The starting design is an antibody Fv that sits against a patch of helices and loops on the cyclin-dependent kinases regulatory subunit, making most of its contacts through the light chain. All structures and changes in binding described here come from computation, not experiment.

Target: MPSAPHYSSKYYDDKYEYRHVILPSEISSLIPRDVLLTEDECRKLGIRQSDGWEHYANHKPEPHILLFRRPHSGIPNDVDYL

Starting design: VH: QVQLQESGPGLVKPSETLSLTCTVSGFSVSGDSSHWVRQAPGKGLEWLGVIDSGGSTSYNTPFTSRLTISVDTSKNQFSLKLSSVTAADTAVYYCAREDSDAFDHWGQGTLVTVSS VL: EIVLTQSPDFQSVTPKEKVTITCRASQSVLIFLHWYQQKPDQSPKLLIKHAKELQSGIPSRFSGSGSGTDFTLTINSLEAEDAATYYCQQDLFRPWTFGQGTKLEIK

Numbering is sequential along each chain. In CDR-L3, light-chain Phe93 lies against a hydrophobic cluster of target Leu30, Ile31, Pro32, Leu37 and Leu45, while light-chain Arg94 pairs with target Glu41. Light-chain Phe32, Asp91 and Leu92 gather around target Lys44, and light-chain Gln27, Ser28 and Leu30 meet the target's own Leu30. From CDR-H3, heavy-chain Asp101 forms salt bridges with target Arg43 and Lys44, although both it and heavy-chain Glu98 lie near the like charge of target Asp40.

## Trial 1: light-chain Ser28Ala and Phe32Lys

Light-chain Ser28Ala and Phe32Lys, both in CDR-L1, are together predicted to diminish binding sharply. In the parent, the best design so far, the serine touches target Leu30 and the phenylalanine rests against target Lys44. The variant cannot be placed reliably. A lysine facing another lysine suggests repulsion, but the effects of the two edits cannot be separated.

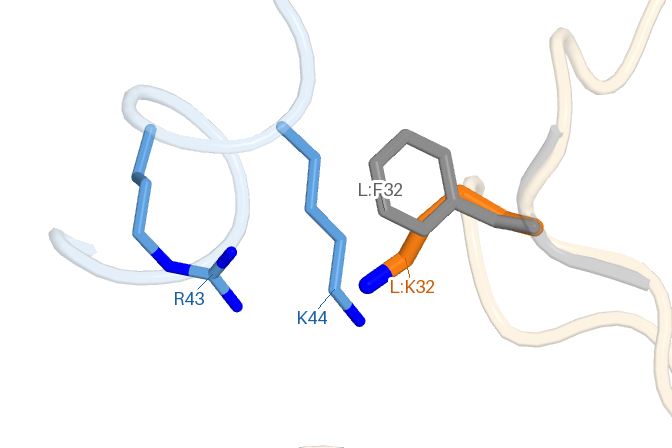
Light-chain Phe32Lys is laid onto the parent's pose, with the old side chain in gray, the new one in orange, and target Arg43 and Lys44 in blue. Only one of the repeated predictions is pictured each time, with dashes for its possible hydrogen bonds; the description keeps to bonds found in a majority of the models.

## Trial 2: light-chain Arg94Lys

With light-chain Arg94Lys, in CDR-L3, the design ranks lower. The arginine holds target Glu41 through both a salt bridge and a backbone hydrogen bond, whereas the lysine's contacts are uncertain. Since the charge is preserved, the arginine's longer reach or broad guanidinium group probably matters.

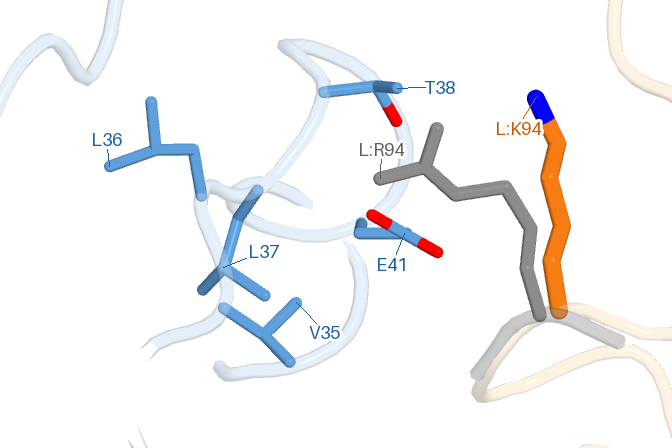
Light-chain Arg94Lys is shown with target Val35, Leu36, Leu37, Thr38 and Glu41.

## Trial 3: light-chain Phe32Leu and Phe93Ile

For light-chain Phe32Leu with Phe93Ile, the predicted effect is strongly negative. The parent lays one ring against target Lys44 and the other against the hydrophobic cluster, and no dependable pose emerges without them. Smaller aliphatic side chains may cover these surfaces poorly, though either edit could account for most of the loss.

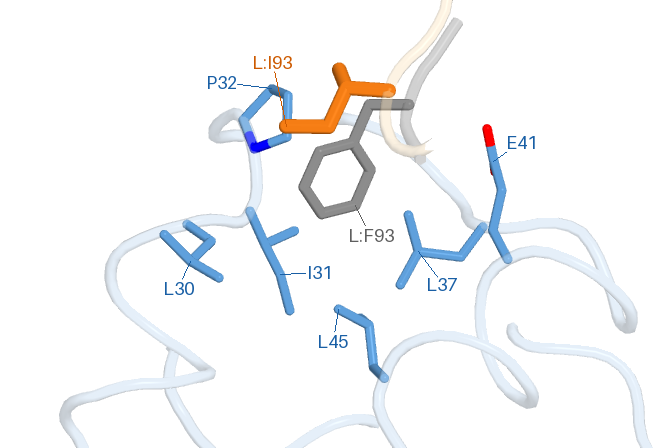
Light-chain Phe93Ile is overlaid on the parent's pose beside target Leu30, Ile31, Pro32, Leu37 and Leu45.

## Trial 4: light-chain Asp91Ser

Light-chain Asp91Ser, in CDR-L3, is predicted to boost binding, and the variant becomes the parent. Serine keeps the backbone hydrogen bond to target Lys44 but gives up the salt bridge, and heavy-chain Asp101 also loses its bridge to target Arg43. Those losses do not explain a gain. One possibility is that stripping water from the aspartate costs more than its ion pair returns.

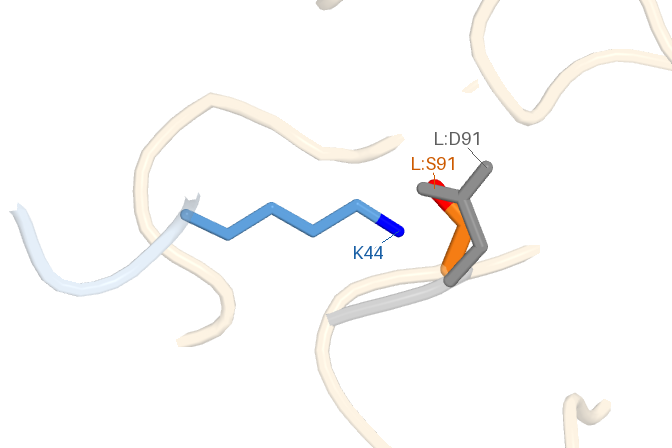
Light-chain Asp91Ser appears beside target Lys44.

## Trial 5: light-chain Phe93Leu

Light-chain Phe93Leu ranks far lower than the new parent. There the ring spans the target's hydrophobic cluster and also touches target Glu41; with leucine, the binding geometry is unresolved. This single edit suggests that hydrophobicity alone is insufficient and that the patch needs the breadth of the ring.

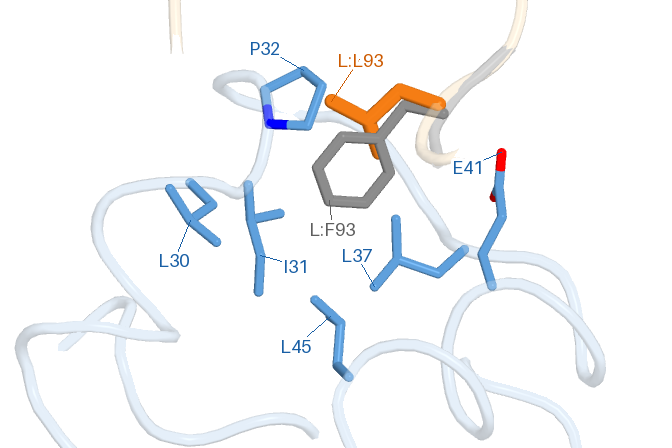
Light-chain Phe93Leu is set on the parent's pose among target Leu30, Ile31, Pro32, Leu37, Glu41 and Leu45.

## Trial 6: light-chain Phe32Glu

After light-chain Phe32Glu, predicted binding is reduced. Glutamate still lies against target Lys44, as the phenylalanine does, but no salt bridge appears despite their opposite charges. Much of a lysine side chain is hydrocarbon, and an aromatic face probably suits that stretch better than a carboxylate does.

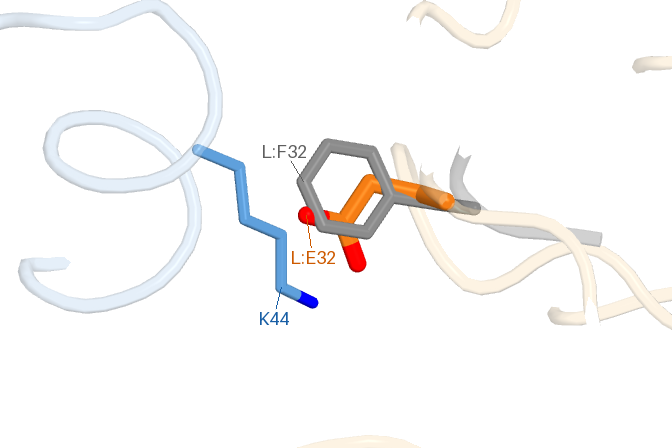
Light-chain Phe32Glu is drawn with target Lys44.

## Trial 7: light-chain Phe32Arg

Light-chain Phe32Arg is predicted to be severely damaging. The ring that rests on target Lys44 is gone, and the arginine's contacts cannot be assigned with confidence. A likely reading is that the edit both removes a packing surface and brings a positive charge up against the lysine.

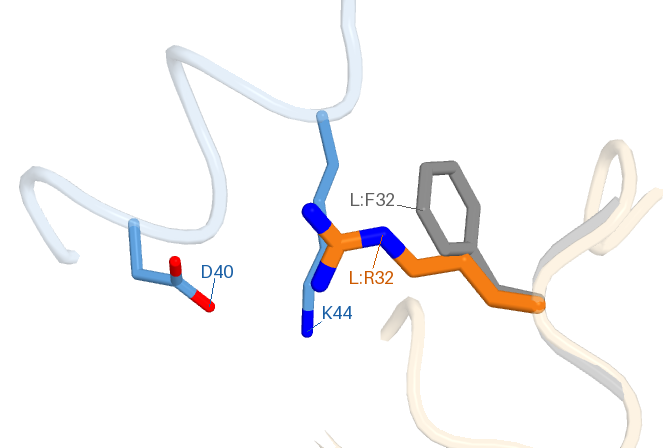
Light-chain Phe32Arg is superimposed on the parent's pose near target Asp40 and Lys44.

## Trial 8: heavy-chain Asp32Tyr and Phe103Leu

Heavy-chain Asp32Tyr in CDR-H1 and Phe103Leu in CDR-H3 are jointly predicted to be advantageous, and both are carried forward. Neither position makes a persistent contact with the target before or after, but heavy-chain Asp101 regains its salt bridge to target Arg43. The pair may act indirectly by adjusting how CDR-H3 sits, with no way to credit either edit alone.

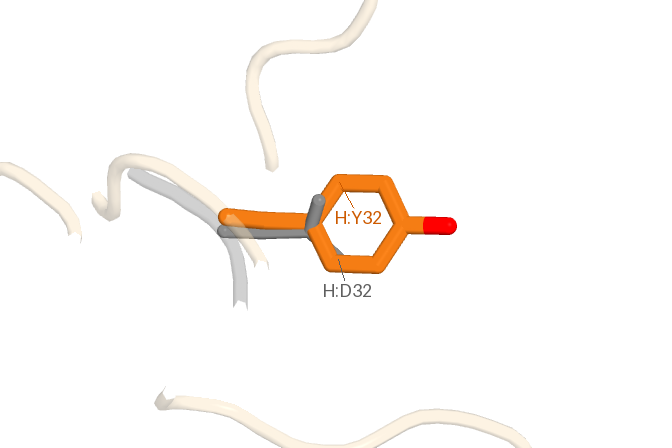
Heavy-chain Asp32Tyr is shown with no target residue close enough to draw.

## Trial 9: heavy-chain Asp101Gln and light-chain Phe32Asp

Combining heavy-chain Asp101Gln with light-chain Phe32Asp leaves predicted binding greatly reduced. In the parent, the aspartate bridges to target Arg43 and Lys44, and both edited residues lie against that lysine. The variant has no trustworthy pose. Removing a charge partner and an aromatic neighbour plausibly undoes the hold on the lysine, though each edit's share is unknown.

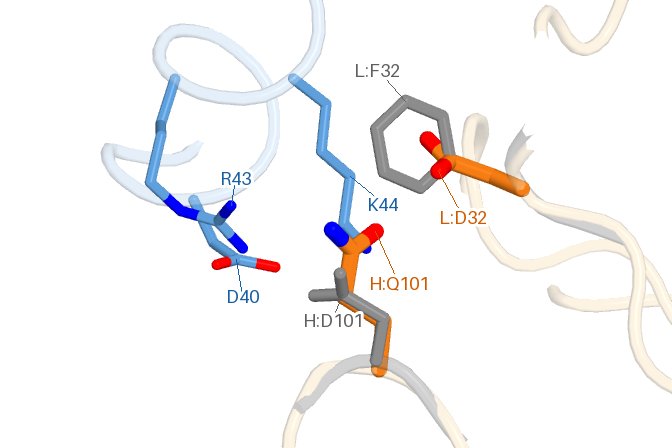
Heavy-chain Asp101Gln and light-chain Phe32Asp are laid onto the parent's pose by target Asp40, Arg43 and Lys44.

## Trial 10: light-chain Phe32Glu

Light-chain Phe32Glu, now made alongside the two retained heavy-chain edits, again has a negative predicted effect. Glutamate takes over the ring's contact with target Lys44, and heavy-chain Asp101 is no longer close to target Asp40. Any relief of that repulsion is apparently too small to pay for the missing ring.

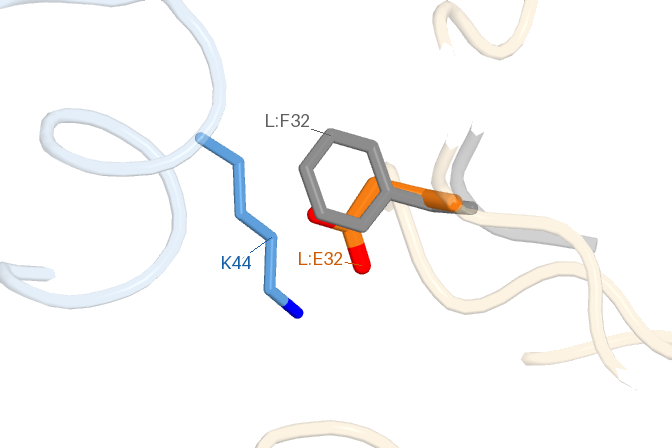
Light-chain Phe32Glu is seen next to target Lys44.

## Trial 11: light-chain Gln27Phe

With light-chain Gln27Phe, in CDR-L1, the design ranks far lower. Glutamine hydrogen-bonds to the backbone of target Leu30, whereas phenylalanine only leans against that residue. Light-chain Phe93 also loses touch with target Ile31. The hydrogen bond may help seat the light chain over the cluster, a job that added nonpolar bulk does not seem to do.

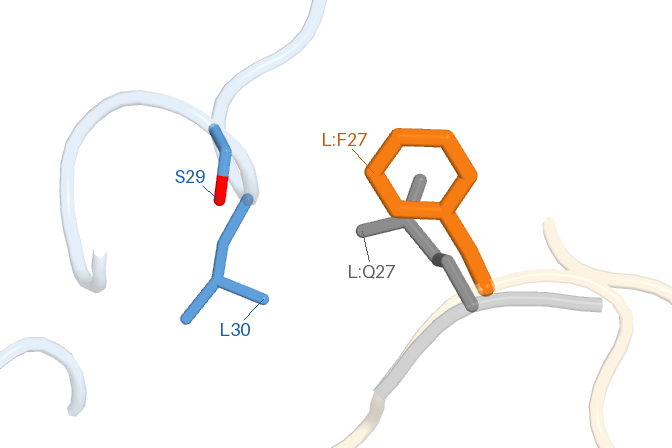
Light-chain Gln27Phe is shown beside target Ser29 and Leu30.

## Trial 12: light-chain Leu92His

Light-chain Leu92His, in CDR-L3, is predicted to diminish binding greatly. Leucine provides a nonpolar wall beside target Lys44, and the histidine variant settles into no clear pose. A rigid, more polar ring may fit that space badly.

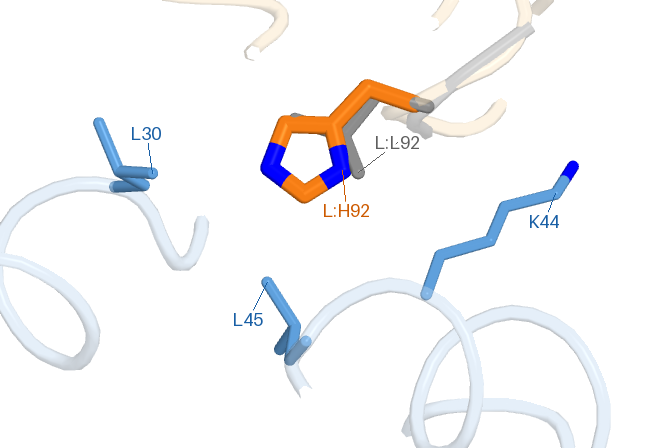
Light-chain Leu92His is overlaid on the parent's pose with target Leu30, Lys44 and Leu45.

## Trial 13: light-chain Phe93Leu

Light-chain Phe93Leu, repeated on the current parent, is predicted to be very damaging. This time the contacts can be read: leucine touches only target Glu41 and lets go of the whole hydrophobic cluster. Light-chain Leu92 picks up target Leu45, while heavy-chain Asp101 loses its bridge to target Arg43. This supports the idea that leucine cannot span the patch.

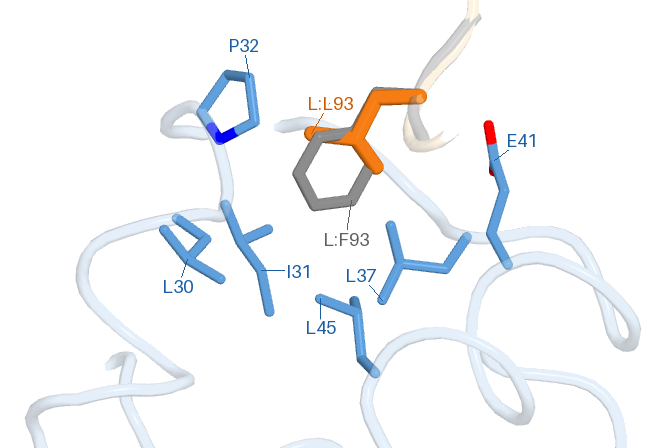
Light-chain Phe93Leu is drawn with target Leu30, Ile31, Pro32, Leu37, Glu41 and Leu45.

## Trial 14: light-chain Leu92Tyr

For light-chain Leu92Tyr, the predicted effect is strongly negative. What replaces the leucine's contact with target Lys44 is unclear, because the complex is not modelled with confidence. Tyrosine and histidine both carry flat rings with polar atoms, so the position seems to prefer a compact aliphatic side chain.

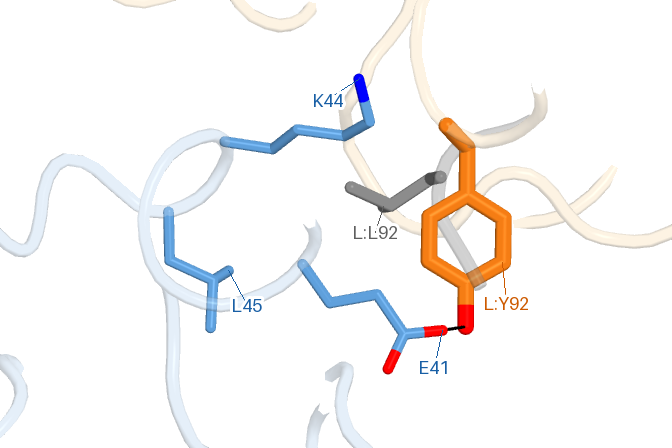
Light-chain Leu92Tyr appears with target Glu41, Lys44 and Leu45.

## Trial 15: heavy-chain Asp52Thr

With heavy-chain Asp52Thr, in CDR-H2, predicted binding is improved, and the edit is kept. Neither side chain has a lasting contact with the target. However, light-chain Arg94 gains a hydrogen bond to the backbone of target Leu36 and now lies along target Thr38 and Glu41. Removing a negative charge may free the arginine to engage the target more fully.

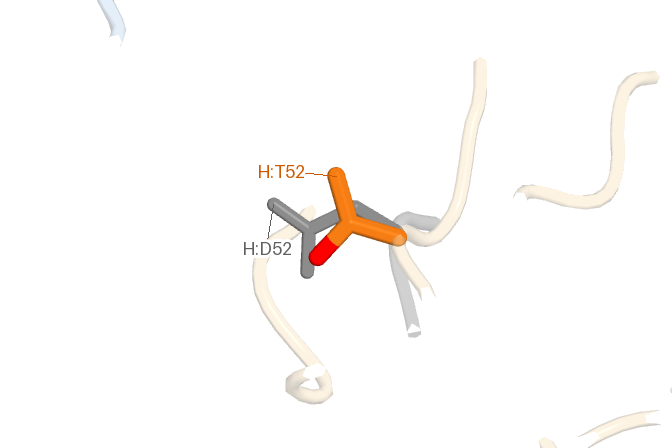
Heavy-chain Asp52Thr is pictured with no target residue near enough to include.

## Trial 16: light-chain Arg94Asn

Light-chain Arg94Asn ranks lower than the parent. Asparagine keeps the backbone hydrogen bond and the packing with target Glu41, but loses the salt bridge and the contacts with target Leu36 and Thr38. Taken with the lysine variant, this suggests that both the charge and the shape of arginine count.

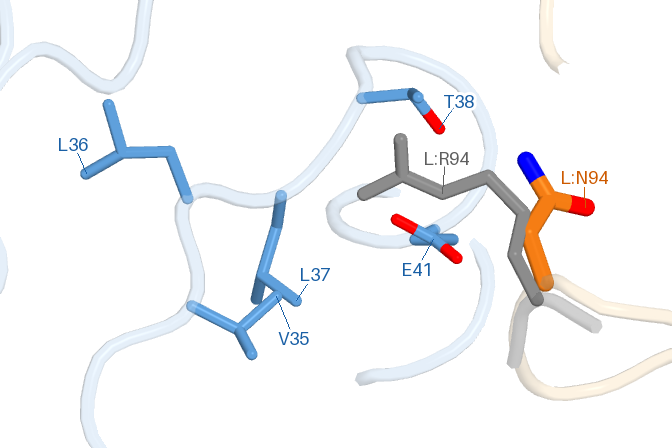
Light-chain Arg94Asn is shown among target Val35, Leu36, Leu37, Thr38 and Glu41.

## The final design

The best design is the variant from trial 15, carrying light-chain Asp91Ser and heavy-chain Asp32Tyr, Asp52Thr and Phe103Leu. It ranks far higher than the start, and its interface is predicted with moderate confidence.

Final design: VH: QVQLQESGPGLVKPSETLSLTCTVSGFSVSGYSSHWVRQAPGKGLEWLGVITSGGSTSYNTPFTSRLTISVDTSKNQFSLKLSSVTAADTAVYYCAREDSDALDHWGQGTLVTVSS VL: EIVLTQSPDFQSVTPKEKVTITCRASQSVLIFLHWYQQKPDQSPKLLIKHAKELQSGIPSRFSGSGSGTDFTLTINSLEAEDAATYYCQQSLFRPWTFGQGTKLEIK

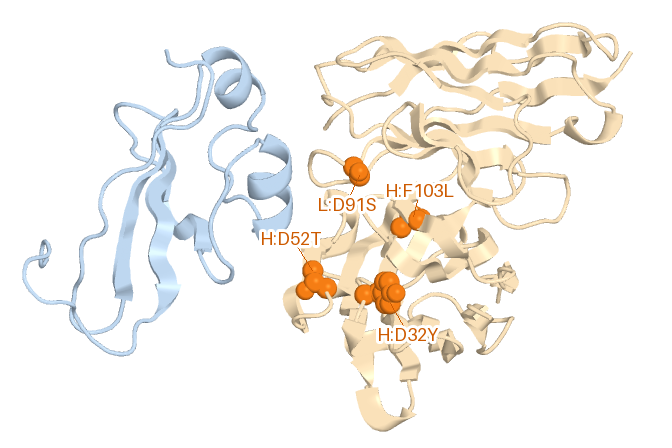
The whole final complex is shown with the target in pale blue, the binder in pale orange and the side chains that differ from the start as orange spheres.

## What this target wants

The predictions favor an interface built around CDR-L3, with a broad phenylalanine ring at light-chain 93 over the target's hydrophobic cluster and an arginine at light-chain 94 reaching target Glu41 and the Leu36 backbone. Around target Lys44, they favor an aromatic ring at light-chain 32, leucine at 92 and neutral serine over aspartate at 91. Heavy-chain Asp101 supplies the countercharge, though it is never edited alone, and light-chain Gln27 adds a hydrogen bond to the target backbone.

They disfavor charged residues at light-chain 32, polar rings at 92, smaller aliphatic side chains at 93, lysine or asparagine at 94, and phenylalanine at 27. Each step that improves predicted binding removes an aspartate, once alongside another edit, and the retained heavy-chain edits lie outside the steady contacts. The predictions therefore favor preserving the light-chain packing and hydrogen bonds while looking for dispensable negative charge around them.